The starting design is a 119-residue nanobody set against the protein component of bacterial ribonuclease P, which it meets with all three CDR loops.

Target sequence: MLPKANRLQKEKEFERIFNAGRWGGGAFISLKYAKNEDGGRAKIGFMVGSKVAKSAVKRNAVKRKMREVVRLLNKKGKILGGLDIIFIAKPEILGKTYHEIEEDIKFALHKAKILK

Starting design: QVQLVESGGGLVQAGGSLRLSCGASGTFSYILETGWYRQASGKQRELVASIFGGHSITYADSVKGRFTISRDNAKNTVYLQMNSLKPEDTAVYYCKADVFSRLDLYDYWGQGTQVTVSS

Numbering is sequential along each chain, not by an antibody scheme. CDR1 and CDR2 gather around target Phe18 and Trp23, while CDR3 lays hydrophobic side chains against target Phe14 and Met47. Binder Glu33 forms a salt bridge with target Lys51. All structures and outcomes described here are computed, and none has been measured.

Step 1 makes S29D/Y30G in CDR1, where Ser29 hydrogen-bonds to target Glu11 and Glu15 and Tyr30 rests on target Phe18. The predicted effect is strongly negative. No reliable placement emerges, plausibly because aspartate faces two like charges while glycine removes an aromatic contact.

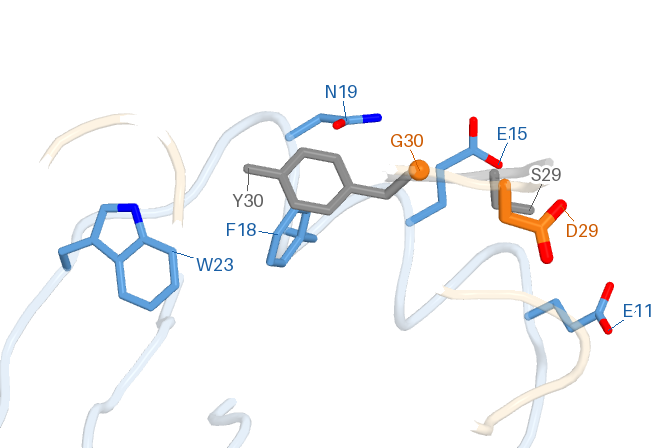
S29D/Y30G near target Glu11, Glu15 and Phe18, with old side chains gray, new ones orange and target residues blue. Dashes in these pictures mark polar contacts in a single prediction; a bond that most other predictions lack is treated as absent in the text.

Step 2 tries S50H/R102N/D107R. Binder Ser50 has no steady contact, the Arg102 backbone hydrogen-bonds to target Glu11, and Asp107 hydrogen-bonds to target Ser50. By the model, the variant is far less likely to bind. Its position is uncertain; reversing the charge at 107 may disrupt a polar contact, though no substitution is isolated.

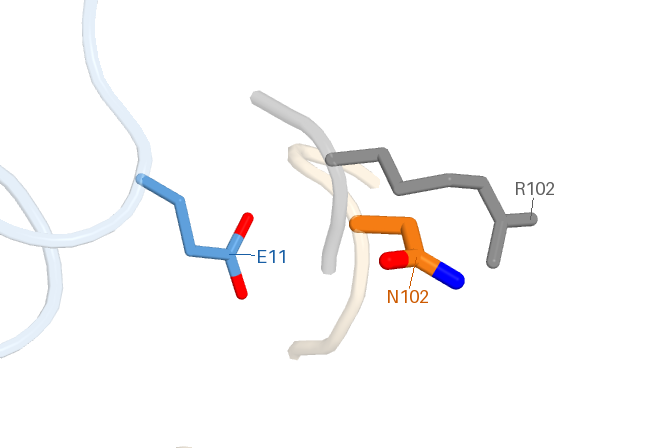
R102N beside target Glu11.

Step 3, E33W/F52S/L105T, replaces the salt-bridge partner of target Lys51, the ring against target Trp23 and Ser30, and the leucine on target Met47 and Gly49. The predicted effect is negative. Trp33 meets Lys51 without pairing its charge, Ser52 leaves Trp23, and Thr105 keeps only Gly49. These losses probably outweigh the new contacts of binder Leu32 with target Phe18 and Met47.

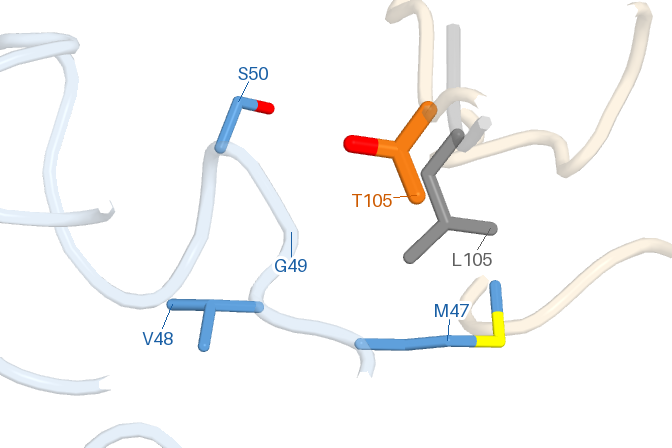
L105T with target Met47, Gly49 and Ser50.

Step 4 introduces L103Q/D107H in CDR3. Leu103 lies against target Lys10, Glu11 and Phe14, and Asp107 bonds to target Ser50. The model finds binding much less likely and gives no dependable arrangement. Polar glutamine may be a poor cover for the Phe14 ring.

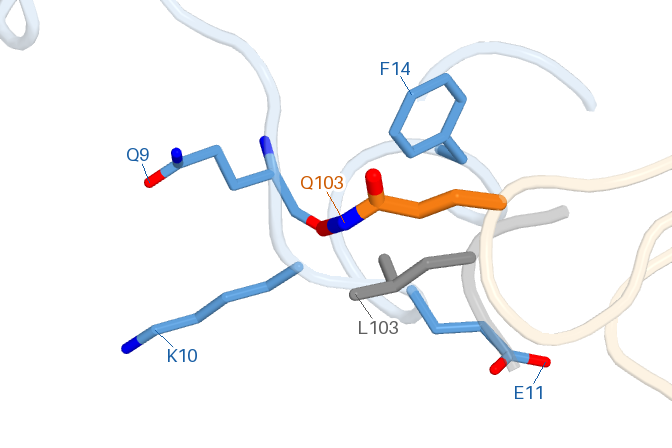
L103Q among target Lys10, Glu11 and Phe14.

Step 5 makes S50T/G53I in CDR2, where binder Ser50 lacks a steady contact and Gly53 only grazes target Trp23. The predicted effect is large and negative. The complex is poorly defined, perhaps because branched isoleucine crowds the loop or cannot adopt glycine's backbone shape.

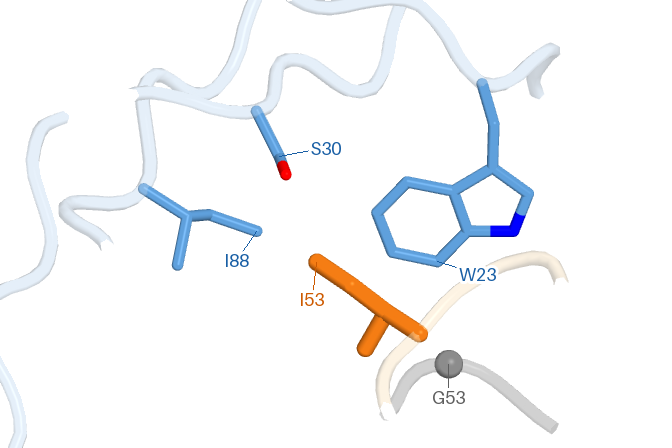
G53I near target Trp23, Ser30 and Ile88.

Step 6, Y30K/F52Y, alters two binder rings, Tyr30 on target Phe18 and Phe52 on target Trp23 and Ser30. This pair is far less likely to bind, by the model, and has no settled placement. Trading a ring for charged lysine is the more drastic change and the likelier cause.

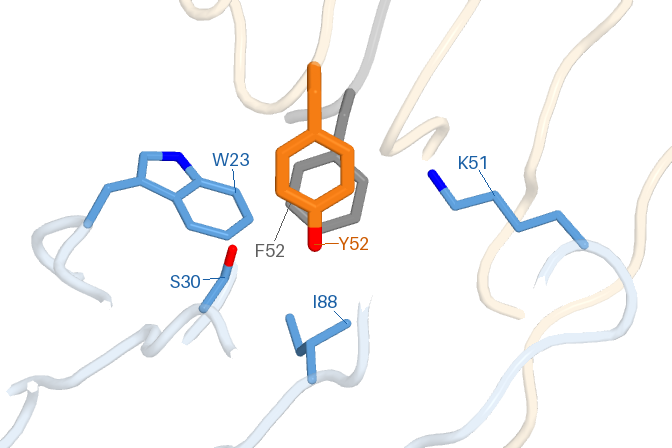
F52Y with target Trp23, Ser30, Lys51 and Ile88.

Step 7 applies F52Y/D104R, still to the starting design. Phe52 contacts target Trp23 and Ser30, while Asp104 brushes target Met47. The predicted effect is positive, and this becomes the working design. Tyr52 keeps the ring contacts and adds a hydrogen bond to Ser30. Arg104 sits near the like charge of target Arg59, so the new bond is the easier explanation, although the two effects are not separated.

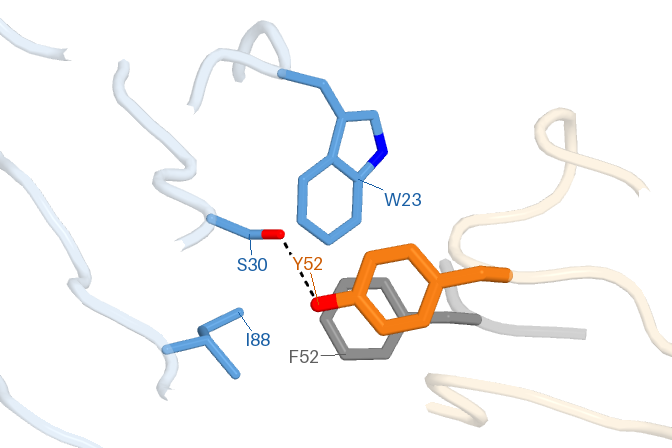
F52Y against target Trp23, Ser30 and Ile88.

Step 8 tests Y30D/Y52H/L103F. Tyr30 now touches target Phe18 and Trp23, Tyr52 meets target Trp23 and Ser30, and Leu103 covers target Lys10, Glu11 and Phe14. Binding becomes far less likely, by the model. The new contacts cannot be read reliably, but aspartate probably suits the aromatic patch poorly, and phenylalanine may be too bulky at 103.

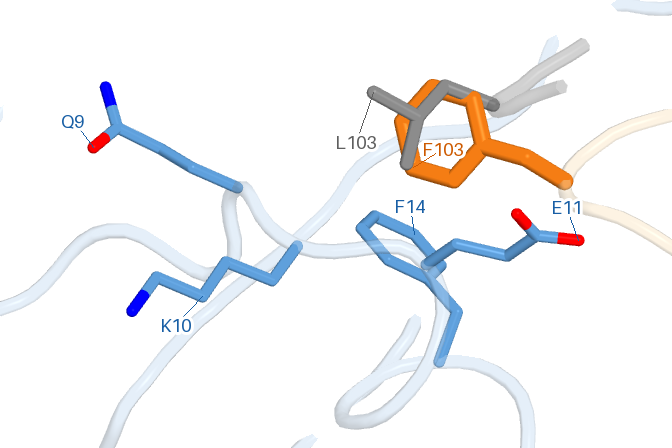
L103F beside target Lys10, Glu11 and Phe14.

Step 9 makes G53E/L103G. In the working design, the Gly53 backbone hydrogen-bonds to target Trp23, and Leu103 supplements its packing with a backbone bond to target Glu11. The predicted effect is sharply negative, with no trustworthy complex. Removing the leucine side chain would uncover target Phe14, and glutamate may strain CDR2.

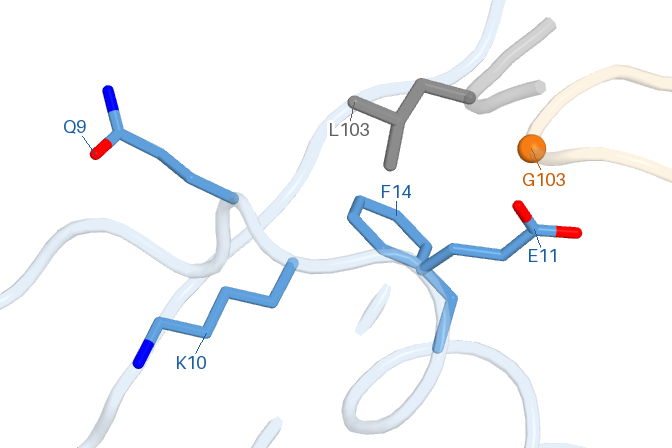
L103G with target Lys10, Glu11 and Phe14.

Step 10, E33D/H55I, changes the glutamate paired with target Lys51 and the histidine lying on target Trp23. The model rates the variant less likely to bind. Asp33 keeps the salt bridge and Ile55 still meets Trp23, but binder Tyr52 loses its hydrogen bond to target Ser30. Side-chain length and shape may therefore matter for aligning neighboring contacts.

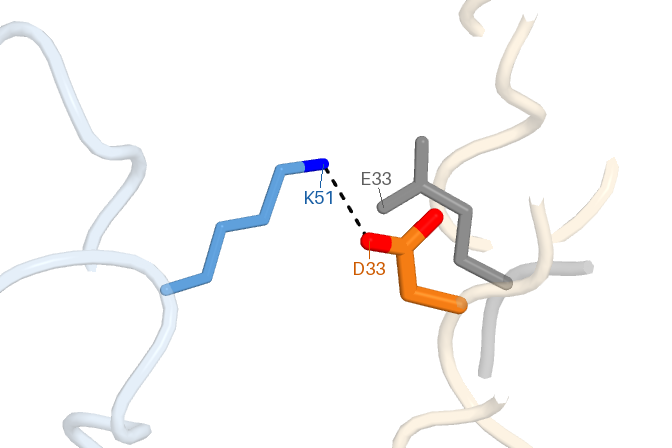
E33D beside target Lys51.

Step 11 introduces H55G/R104E, replacing the ring on target Trp23 and the arginine near target Arg59. The predicted effect is strongly negative. Gly55 makes no lasting contact, and Glu104 only skims target Met47, forming no salt bridge with Arg59. Lost packing on Trp23 may cost more than any relief of repulsion returns.

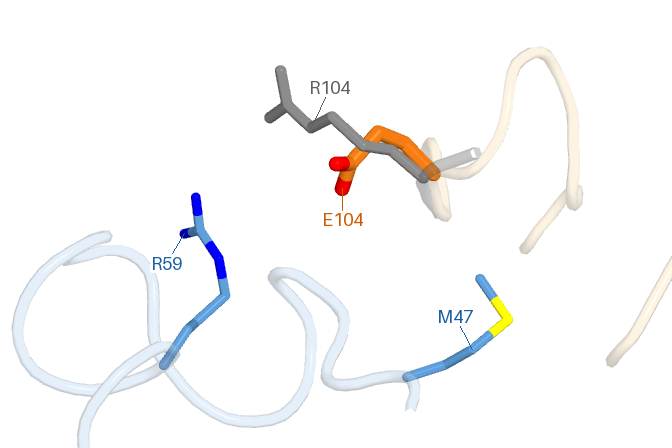
R104E with target Met47 and Arg59.

Step 12 tries L32P/Y52V. Leu32 sits against target Trp23 and Ile88, and Tyr52 against target Trp23 and Ser30. By the model, the result is much less likely to bind, and its placement is unresolved. Proline may distort CDR1, while valine offers neither tyrosine's ring nor its hydroxyl.

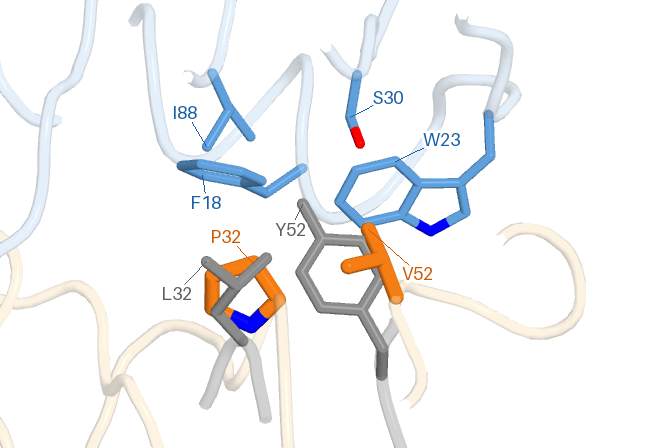
L32P/Y52V near target Trp23, Ser30 and Ile88.

Step 13 makes H55G/S101R, where His55 rests on target Trp23 and Ser101 scarcely reaches target Glu11. A large negative effect is predicted. Arg101 remains as marginal as the serine, while Gly55 loses the Trp23 contact. Together with step 11, this points toward a need for a side chain at 55.

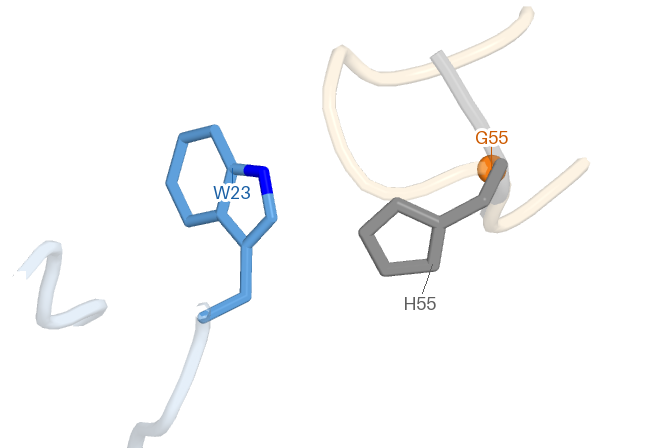
H55G beside target Trp23.

Step 14, Y30N/L32W/L105I, changes Tyr30 on target Phe18 and Trp23, Leu32 on target Trp23 and Ile88, and Leu105 on target Met47 and Gly49. The model makes binding far less likely and finds no convincing fit. Asparagine gives up aromatic surface, and tryptophan may overfill the adjacent space; the part played by Ile105 is unclear.

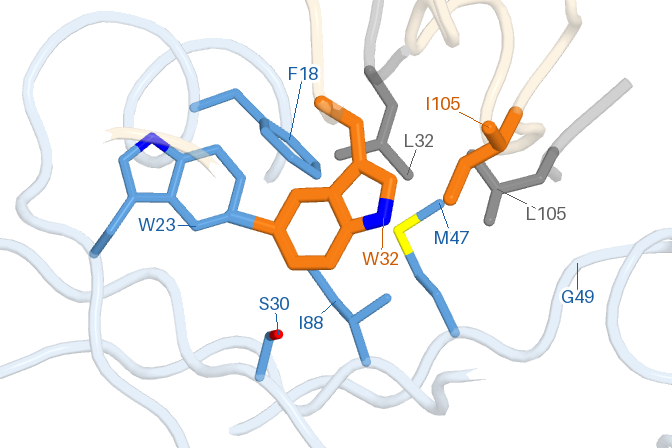
L32W/L105I with target Trp23, Met47, Gly49 and Ile88.

Step 15 tests F100Y/D107S. Phe100 nestles among target Glu11, Phe14, Phe18 and Met47, and Asp107 hydrogen-bonds to target Ser50. The predicted effect is heavily negative, leaving the binder's position in doubt. Unlike at 52, an added hydroxyl here may find no partner in mostly nonpolar surroundings, although D107S could also contribute.

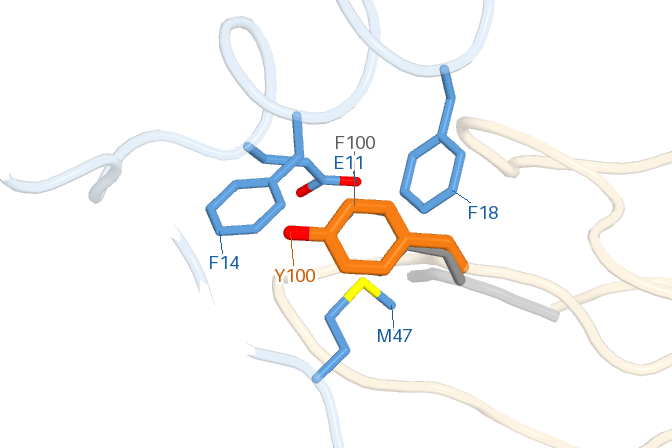
F100Y among target Glu11, Phe14, Phe18 and Met47.

Step 16 makes D98E/Y106D in CDR3. Asp98 only just reaches target Lys51, and Tyr106 has no steady contact. The variant is more likely to bind, by the model, and becomes the working design. Glu98 lies against Lys51 and forms a salt bridge, probably helped by its extra methylene, while Asp106 grazes target Ser50. Binder Leu105 gains a backbone-to-backbone hydrogen bond with that serine as Asp107 loses its own bond to it, and Leu103 leaves target Lys10.

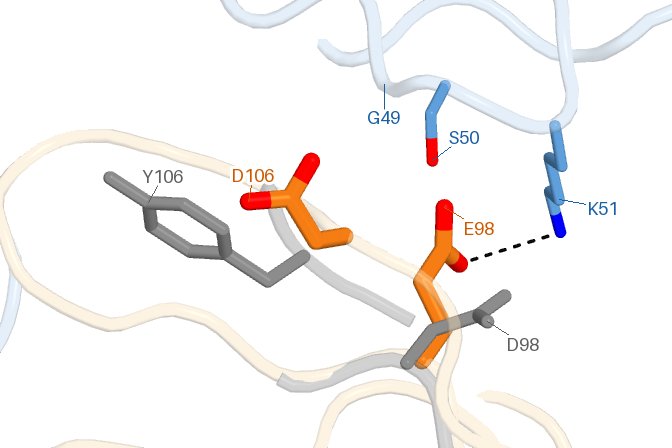
D98E/Y106D near target Gly49, Ser50 and Lys51.

Step 17 introduces F100I/L103I/D106L. Phe100 contacts target Glu11, Phe14, Phe18 and Met47, Leu103 shares the first two, and Asp106 brushes target Ser50. The predicted effect is negative. Ile100 retains only Phe18 and Met47, Ile103 adds target Lys10, and Leu106 has no stable partner. Nearby hydrogen bonds also rearrange, but incomplete filling of the ring's site seems the likeliest cause.

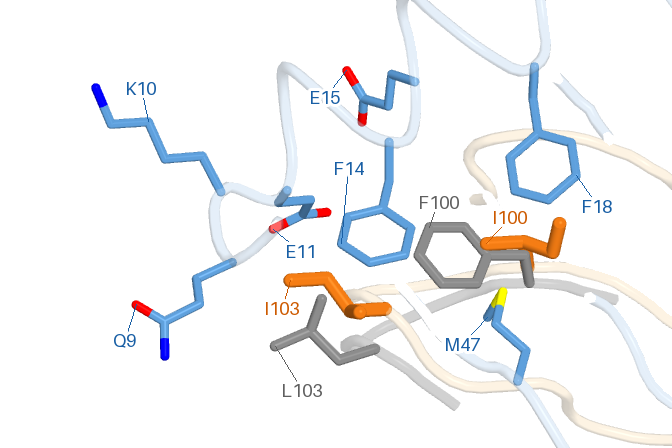
F100I/L103I with target Lys10, Glu11, Phe14, Phe18 and Met47.

Step 18 tries L32I/V99L/S101R. Leu32 touches target Trp23 and Ile88, Val99 has no steady contact, and Ser101 lightly meets target Glu11. The predicted effect is positive, and all three substitutions are kept. Ile32 holds Trp23 and exchanges Ile88 for target Phe18, while Leu99 and Arg101 add no contacts. Hydrogen bonds appear from binder Ser29 to target Glu15 and from binder Asp106 to target Ser50. A better fit on the aromatic patch is plausible, but no single substitution can be credited.

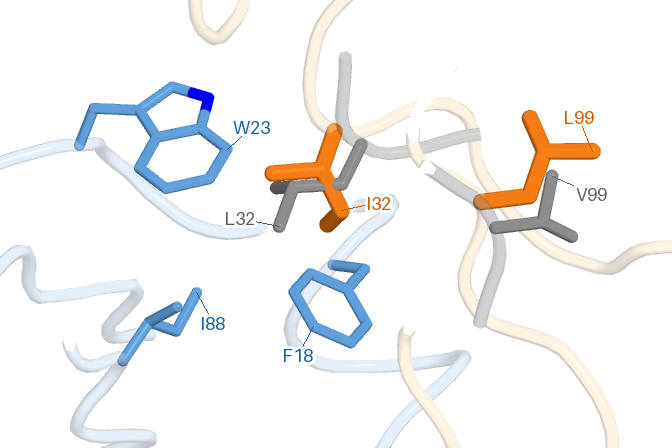
L32I/V99L near target Phe18, Trp23 and Ile88.

The best design overall is that of step 18, carrying L32I/F52Y/D98E/V99L/S101R/D104R/Y106D. By the model, it is far more likely to bind than the starting design, and its interface is predicted with confidence.

Final design: QVQLVESGGGLVQAGGSLRLSCGASGTFSYIIETGWYRQASGKQRELVASIYGGHSITYADSVKGRFTISRDNAKNTVYLQMNSLKPEDTAVYYCKAELFRRLRLDDYWGQGTQVTVSS

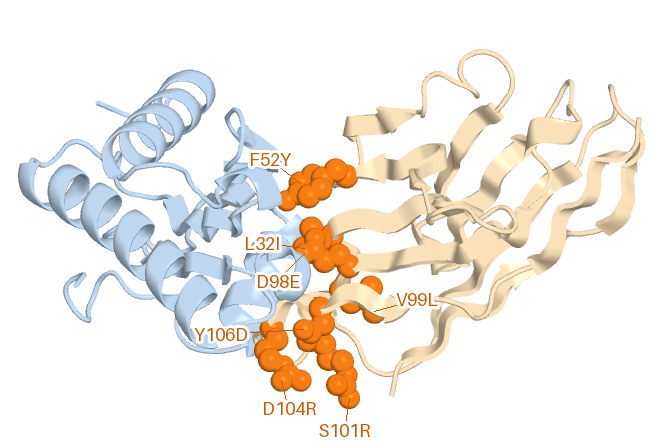
The final complex, with the target pale blue, the binder pale orange and side chains that differ from the start shown as orange spheres.

The predictions favor a binder that covers this target's exposed rings with closely fitting side chains. Target Phe18 and Trp23 are best served by an aromatic residue at binder position 30, a branched aliphatic one at 32, histidine at 55, and a tyrosine at 52 that also bonds to target Ser30. In CDR3, phenylalanine at 100 and leucines at 103 and 105 cover the surface around target Phe14 and Met47.

Around this core, the favored polar contacts are binder Ser29 with target Glu11 and Glu15, glutamates at 33 and 98 with target Lys51, and Asp106 and the Leu105 backbone with target Ser50.

The predictions argue against removing the rings at binder positions 30, 52, 55 or 100, placing an acid at 29, putting proline or tryptophan at 32, replacing Gly53, or making 100, 103 or 105 more polar. Because every step combines substitutions, these preferences remain inferences, best supported where several variants agree.